The target is an HMA domain-containing protein from Flavobacteriales.

Target sequence: MDNTNIQFKTNLNCSNCVGKVTADLNEAVGEGQWTVDTTVSDKILTVKNDALTAEEVVNIIKKKGFKAESL

Starting nanobody, numbered sequentially along the chain: QVQLVESGGGSVQAGGSLRLSCAASGYTASTKPMGWFRQAPGKEREGVAALIALVDMTYYADSVKGRFTVSLDNAKNTVYLQMNSLKPEDTALYYCAAAARFRRRYLAASSYNYWGQGTQVTVSA

Predicted structure:
């Protein structure tokens, strides 16, 4: 598979914050198809396929009360 | 087991309205894609509307935009298609469809895994 990685700046600052979006991201893009790098200031969410548009990913994050902006 | 049961079809005069229902079981409409399709005699099945509730998005074929509205009653796990300003060309067998996963092209039949039996809509001039 050609991996189309789409990245987002987020405010998912901690493991509990990531936990609040985990079920919806797993449902929409698949387990193992996304990661959040909390070791950087921008808390980068990487989505590893094109099942969703960038707007759709942002909507998932916003529904849980967080922010996301596609890079 | 996923089961989709459409209802609400019938005969109306042009300009009238109908609301179709799709009661789903074994499938959670609030988290996975649902679509409405139609097929007229001698024609290919075409996508009409889709509801992607998890991401708060809806999609419509150009031929029905402004006239049809898809919605969800989460408590009843039932998806509706409100059809207003109906035209004779809307005459078709209408199907509810459900997808096992998210895929783009929500108005393409190939994106959907589960199908109902269909409900007939007939619009007379």
């Amino acid at each position: 598979m050609d991996n189309t990685n789409i990245q987002f700046k987020t405010n998912l600052n901690c493991s509990n914050c990531v936990g609040k979006v985990t079920a919806d991201l797993n449902e929409a893009v698949g387990e193992g198809q996304w990661t959040v790098d909390t070791t950087v200031s921008d808390k980068i969410l990487t989505v590893k396929n094109d099942a969703l548009t960038a707007e759709e990913v942002v909507n998932i994050i916003k529904k849980k009360g967080f922010k996301a902006e596609s890079l | 087991q996923v089961q989709l049961v459409e209802s609400g079809g019938g005969s109306v005069q042009a300009g009238g309205s109908l609301r179709l229902s799709c009661a789903a079981s074994g499938y959670t409409a609030s988290t996975k894609p649902m679509g409405w399709f139609r097929q007229a005699p001698g024609k290919e099945r075409e996508g009409v509307a889709a509801l992607i509730a998890l991401v708060d998005m809806t999609y419509y074929a150009d031929s029905v935009k402004g006239r049809f509205t898809v919605s969800l009653d989460n408590a009843k796990n039932t998806v509706y298609l409100q059809m207003n300003s109906l035209k004779p060309e809307d005459t078709a067998l209408y199907y509810c469809a459900a997808a096992a996963r998210f895929r783009r092209r929500y108005l393409a039949a190939s994106s959907y895994n589960y199908w109902g039996q269909g409900t007939q809509v007939t619009v007379s001039a």

All structures and effects on binding described here are computational predictions, not measurements.

## Trial 1: Position 102

Substituting F to W at position 102, in the nanobody's CDR3 loop, is predicted to leave binding essentially unchanged. Neither version can be placed reliably on the target, so there are no contacts to compare. The starting nanobody remains the parent sequence.

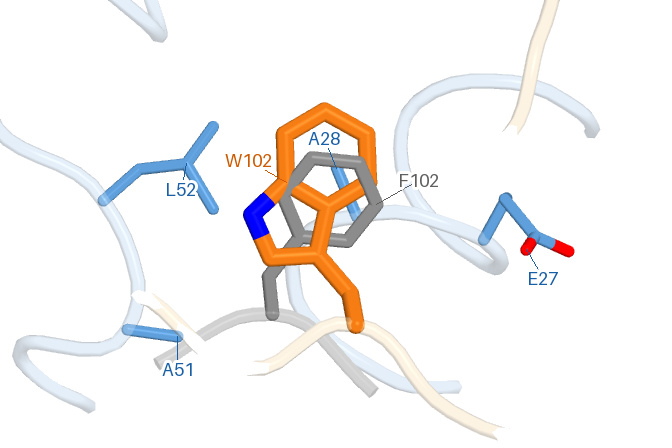
F to W at position 102, with the old side chain gray, the new one orange, and target residues E27, A28, A51 and L52 blue. Each close-up shows one of several predicted models, with close polar atoms joined by dashes; a bond that most other predictions lack is treated as absent in the text.

## Trial 2: Positions 53 and 102

Combining A to E at position 53 (CDR2) with F to D at position 102 is predicted to weaken binding. Both replace nonpolar side chains with acids, but without a dependable structure the cause is unclear. Neither is kept.

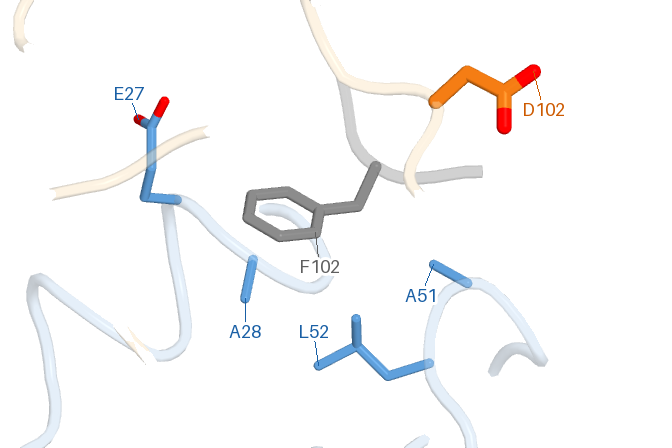
F to D at position 102, with target E27, A28, A51 and L52.

## Trial 3: Position 106

In CDR3, Y to R at position 106 is predicted to strengthen binding. The nanobody now adopts a defined orientation, in which R106 forms a salt bridge with target E56 and a hydrogen bond to the backbone of target A51. Arginine's positively charged, hydrogen-donating tip suits both partners and probably anchors the loop. This variant becomes the parent sequence.

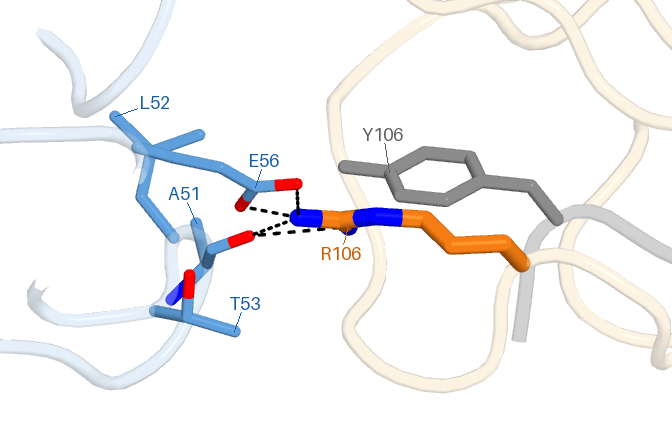
Y to R at position 106, with target A51, L52, T53 and E56.

## Trial 4: Position 102 again

On the new parent sequence, F to W at position 102 is predicted to strengthen binding. F102 rests against target E27, A28 and L52. Tryptophan keeps the nonpolar contacts with A28 and L52 and hydrogen-bonds to E27, plausibly through the ring NH that phenylalanine lacks. The substitution is kept. It was neutral in trial 1, which suggests that it helps only once R106 positions the loop.

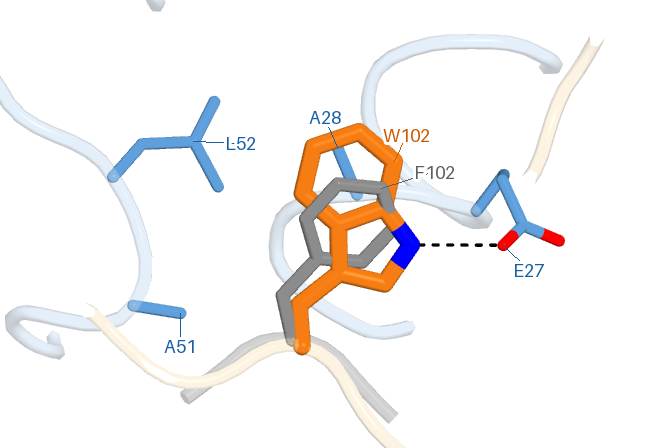
F to W at position 102, with target E27, A28, A51 and L52.

## Trial 5: Positions 52 and 56

Two CDR2 substitutions, I to A at position 52 and D to M at position 56, are together predicted to strengthen binding. Binder position 52 has no persistent contact before or after. M56 gives up aspartate's salt bridge to target K63 but lies against both K63 and N59.

Elsewhere, binder K32 gains contact with target E27 and binder V55 with target L52, while binder A53 loses a backbone hydrogen bond to target K63. Broader packing may outweigh the lost polar bonds. Both substitutions are carried forward.

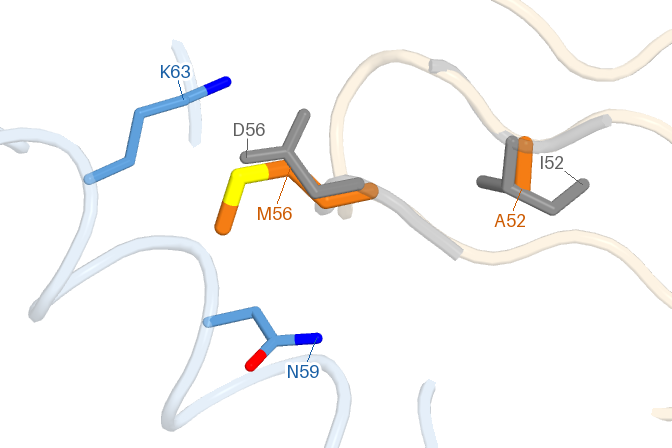
D to M at position 56 and I to A at position 52, with target N59 and K63.

## Trial 6: Positions 54 and 104

Binding is predicted to weaken greatly with L to P at position 54 (CDR2) and R to N at position 104 (CDR3). In the parent sequence, L54 touches target D24 and E27 and hydrogen-bonds through its backbone to target K63, while R104 meets target T53. The variant has no reliable placement and is dropped. Proline may distort CDR2, but either substitution could be responsible.

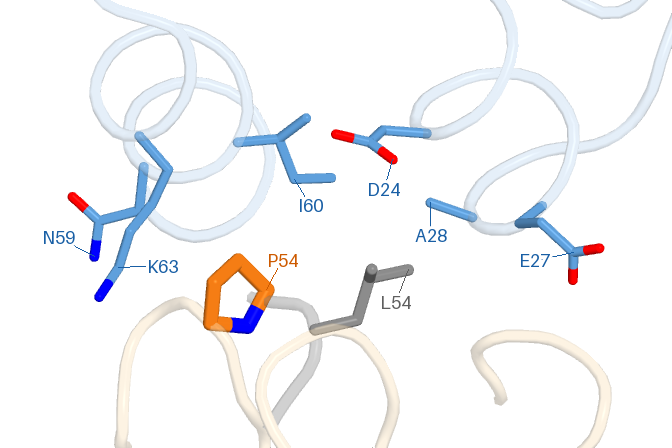
L to P at position 54, with target residues including D24, E27 and K63.

## Trial 7: Positions 32 and 102

Pairing K to N at position 32 (CDR1) with W to M at position 102 is predicted to weaken binding sharply. Asparagine cannot reproduce the salt bridge from K32 to target E27, and methionine lacks the broad ring that covers target A28 and L52. Either loss might explain why the complex is no longer well defined. The parent sequence stands.

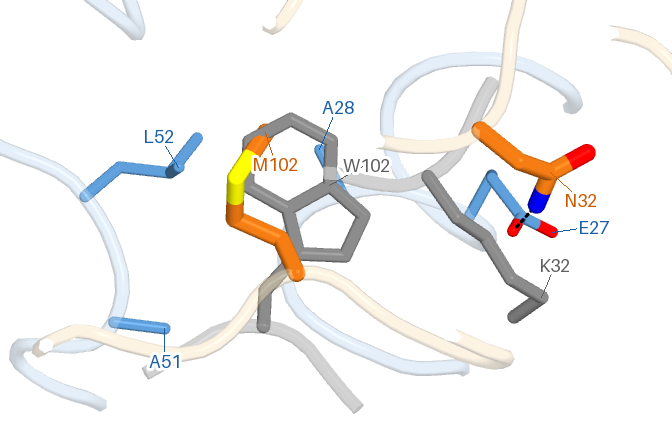
W to M at position 102 and K to N at position 32, with target E27, A28, A51 and L52.

## Trial 8: Position 55

In CDR2, V to P at position 55 is predicted to weaken binding severely. V55 sits against target L52, E56 and I60, and its backbone hydrogen-bonds to target N59. Proline restricts the backbone and has no amide hydrogen, so it probably disrupts this arrangement. The variant finds no clear orientation and is discarded.

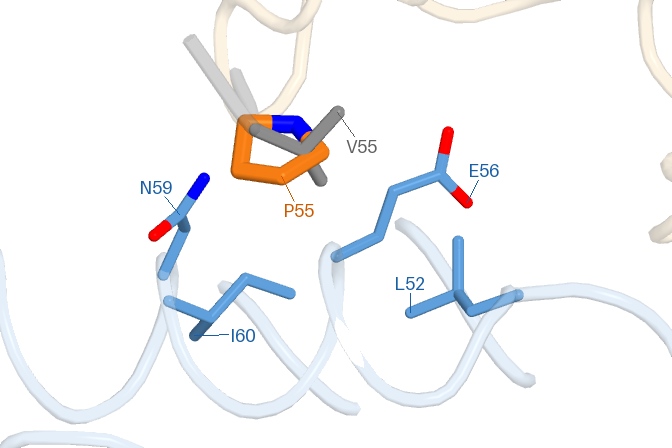
V to P at position 55, with target L52, E56, N59 and I60.

## Trial 9: Positions 103 and 106

Together, R to I at position 103 and R to A at position 106 are predicted to weaken binding greatly. Of these CDR3 arginines, R103 only grazes target A51, whereas R106 bonds to both A51 and E56 of the target. Losing R106 is the likelier reason that the placement becomes uncertain, although the pair cannot prove it. Both arginines stay.

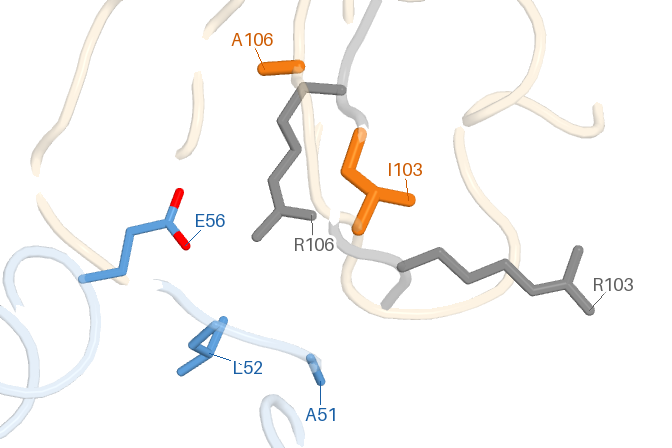
R to A at position 106 and R to I at position 103, with target A51, L52 and E56.

## Trial 10: Positions 54 and 104 again

With L to N at position 54 and R to L at position 104, binding is predicted to weaken sharply. The side chain beside target D24 and E27 becomes polar, and the one beside target T53 loses its charge. No trustworthy structure emerges to show which matters more, and neither substitution is kept.

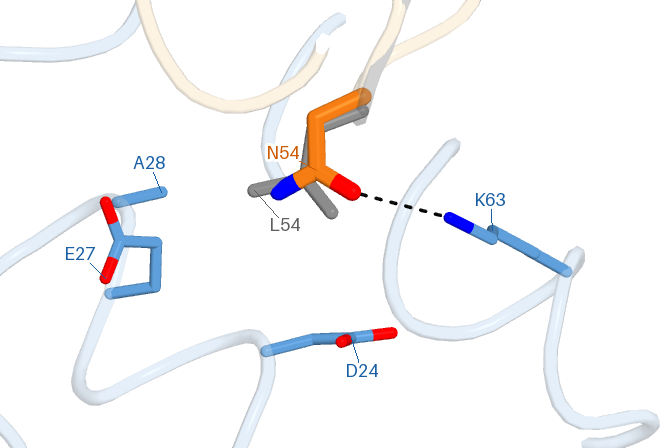
L to N at position 54, with target D24, E27, A28 and K63.

## Trial 11: Positions 59 and 104

Substituting Y to P at position 59 (CDR2) and R to N at position 104 is predicted to weaken binding greatly. The hydrogen bond from Y59 to target E56 disappears. N104 trades contact with target T53 for contact with target L52 and hydrogen bonds to the target backbone at D50 and A51. Binder M57 also reaches target E56. These contacts do not explain so large a loss, though proline may strain the backbone. The parent sequence is retained.

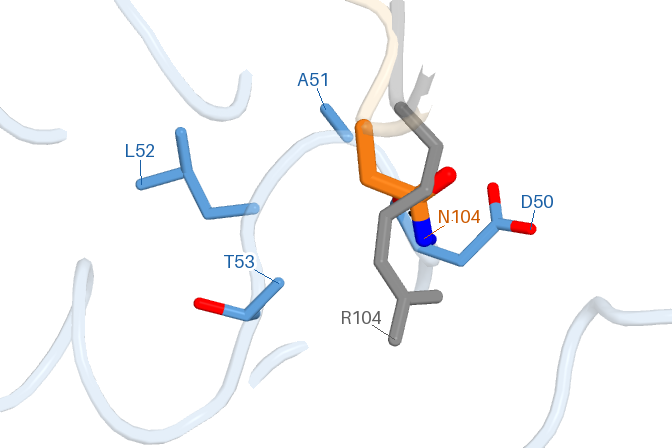
R to N at position 104, with target D50, A51, L52 and T53.

## Trial 12: Positions 55 and 57

Within CDR2, V to K at position 55 plus M to H at position 57 is predicted to weaken binding severely. V55 occupies a partly hydrophobic patch containing target L52 and I60, and M57 leans on target E55. A long, charged lysine may fit that patch poorly, but histidine could also contribute. The variant cannot be positioned with confidence and is set aside.

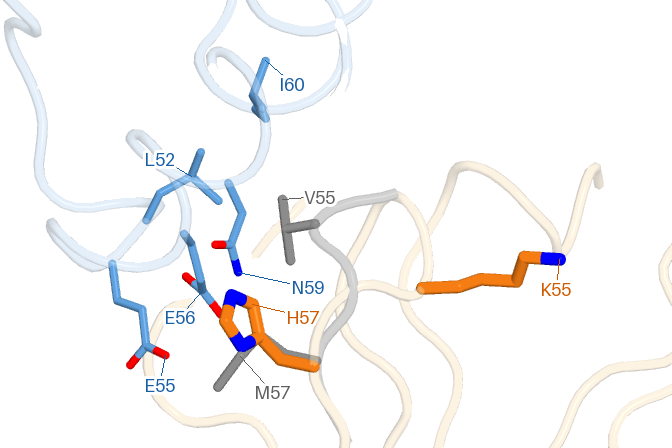
M to H at position 57 and V to K at position 55, overlaid on the parent's pose, with target L52, E55, E56, N59 and I60.

## Trial 13: Positions 28 and 59

The combination of T to I at position 28 (CDR1) and Y to K at position 59 is predicted to strengthen binding. Position 28 has no lasting target contact in either form, and K59 loses tyrosine's hydrogen bond to target E56, so that bond appears dispensable. The benefit may be indirect: binder M57 gains contact with target E56, and binder R104 hydrogen-bonds to the backbone of target D50. Both substitutions enter the parent sequence.

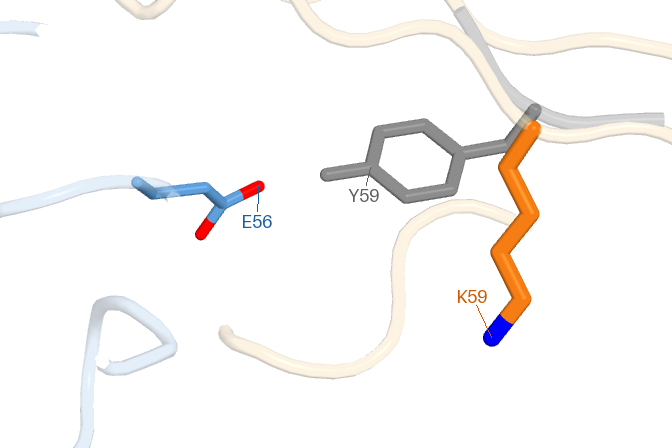
Y to K at position 59, with target E56.

## Trial 14: Position 54

On its own, L to R at position 54 is predicted to weaken binding greatly. R54 preserves leucine's contact with target E27 and its backbone bond to target K63, and adds a salt bridge to target D24. Binder T31 also meets target E27. The contacts do not account for the loss. Perhaps accommodating a bulky charged group costs more than the salt bridge returns. Leucine stays.

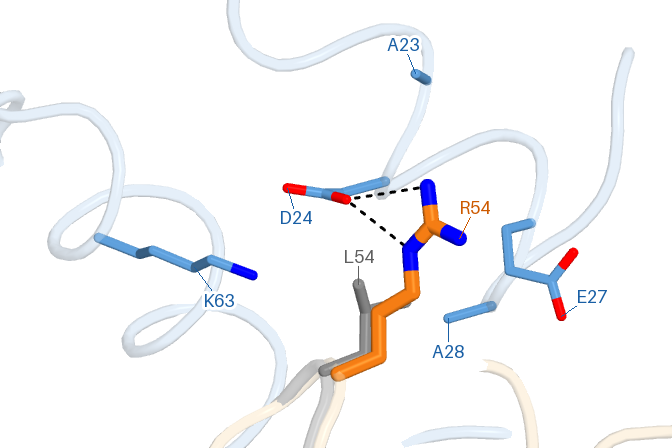
L to R at position 54, with target residues including D24, E27 and K63.

## Trial 15: Positions 55 and 104

Binding is predicted to weaken sharply with V to I at position 55 and R to F at position 104. Isoleucine may crowd valine's site against target L52, E56 and I60. R104 touches target T53 and bonds to the backbone of target D50, polar surroundings that may suit phenylalanine poorly. The variant lacks a dependable structure to test either idea and is dropped.

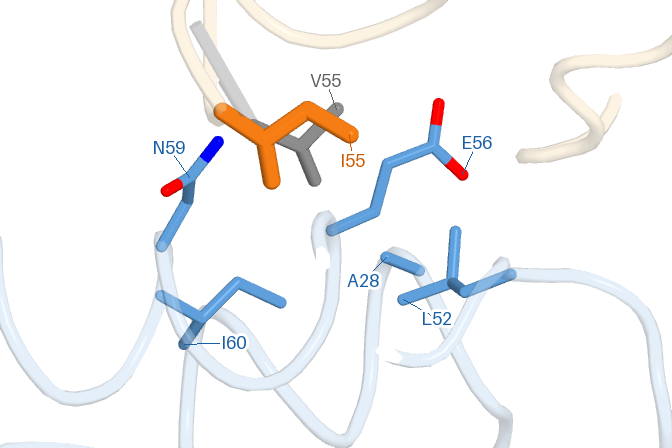
V to I at position 55, overlaid on the parent's pose, with target residues including L52, E56 and I60.

## Trial 16: Positions 57 and 102

Introducing M to R at position 57 and W to Y at position 102 is predicted to weaken binding greatly. R57 keeps contact with target E55 and E56 and adds a salt bridge to E55, while binder L54 gains contact with target A28. Y102 still covers target A28 and L52 but loses the hydrogen bond to target E27. That loss may contribute, although the two substitutions cannot be separated. Neither is adopted.

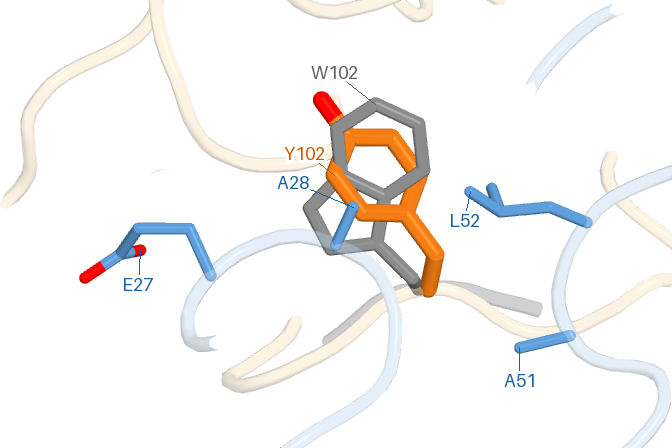
W to Y at position 102, with target E27, A28, A51 and L52.

## What the target favors

The best design combines the substitutions from trials 3, 4, 5 and 13: I28, A52, M56, K59, W102 and R106. It is predicted to bind far more strongly than the starting nanobody, and its interface is modelled with moderate confidence.

Final sequence: QVQLVESGGGSVQAGGSLRLSCAASGYIASTKPMGWFRQAPGKEREGVAALAALVMMTKYADSVKGRFTVSLDNAKNTVYLQMNSLKPEDTALYYCAAAARWRRRRLAASSYNYWGQGTQVTVSA

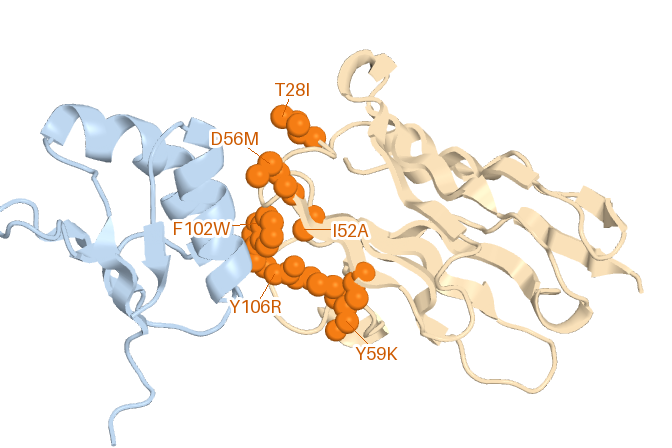
The final complex, with the target pale blue, the binder pale orange and side chains that differ from the start as orange spheres.

The predictions favor a binder that covers the target's nonpolar A28, L52 and I60 while offering polar partners to its acidic E27 and E56. The clearest support is in CDR3, for arginine at 106, linking target E56 and A51, and, once that is present, tryptophan at 102, combining a broad ring with a hydrogen bond donor. Binder K32 and R104 add polar bonds to target E27 and D50, although neither is tested alone.

In CDR2, the predictions favor hydrophobic side chains: leucine at 54, compact valine at 55 and, on evidence from paired substitutions only, methionine at 56 and 57. They argue against proline in this loop, whose backbone bonds to target N59 and K63, and against arginine at 54. Even on this acidic surface, an extra salt bridge does not ensure stronger predicted binding.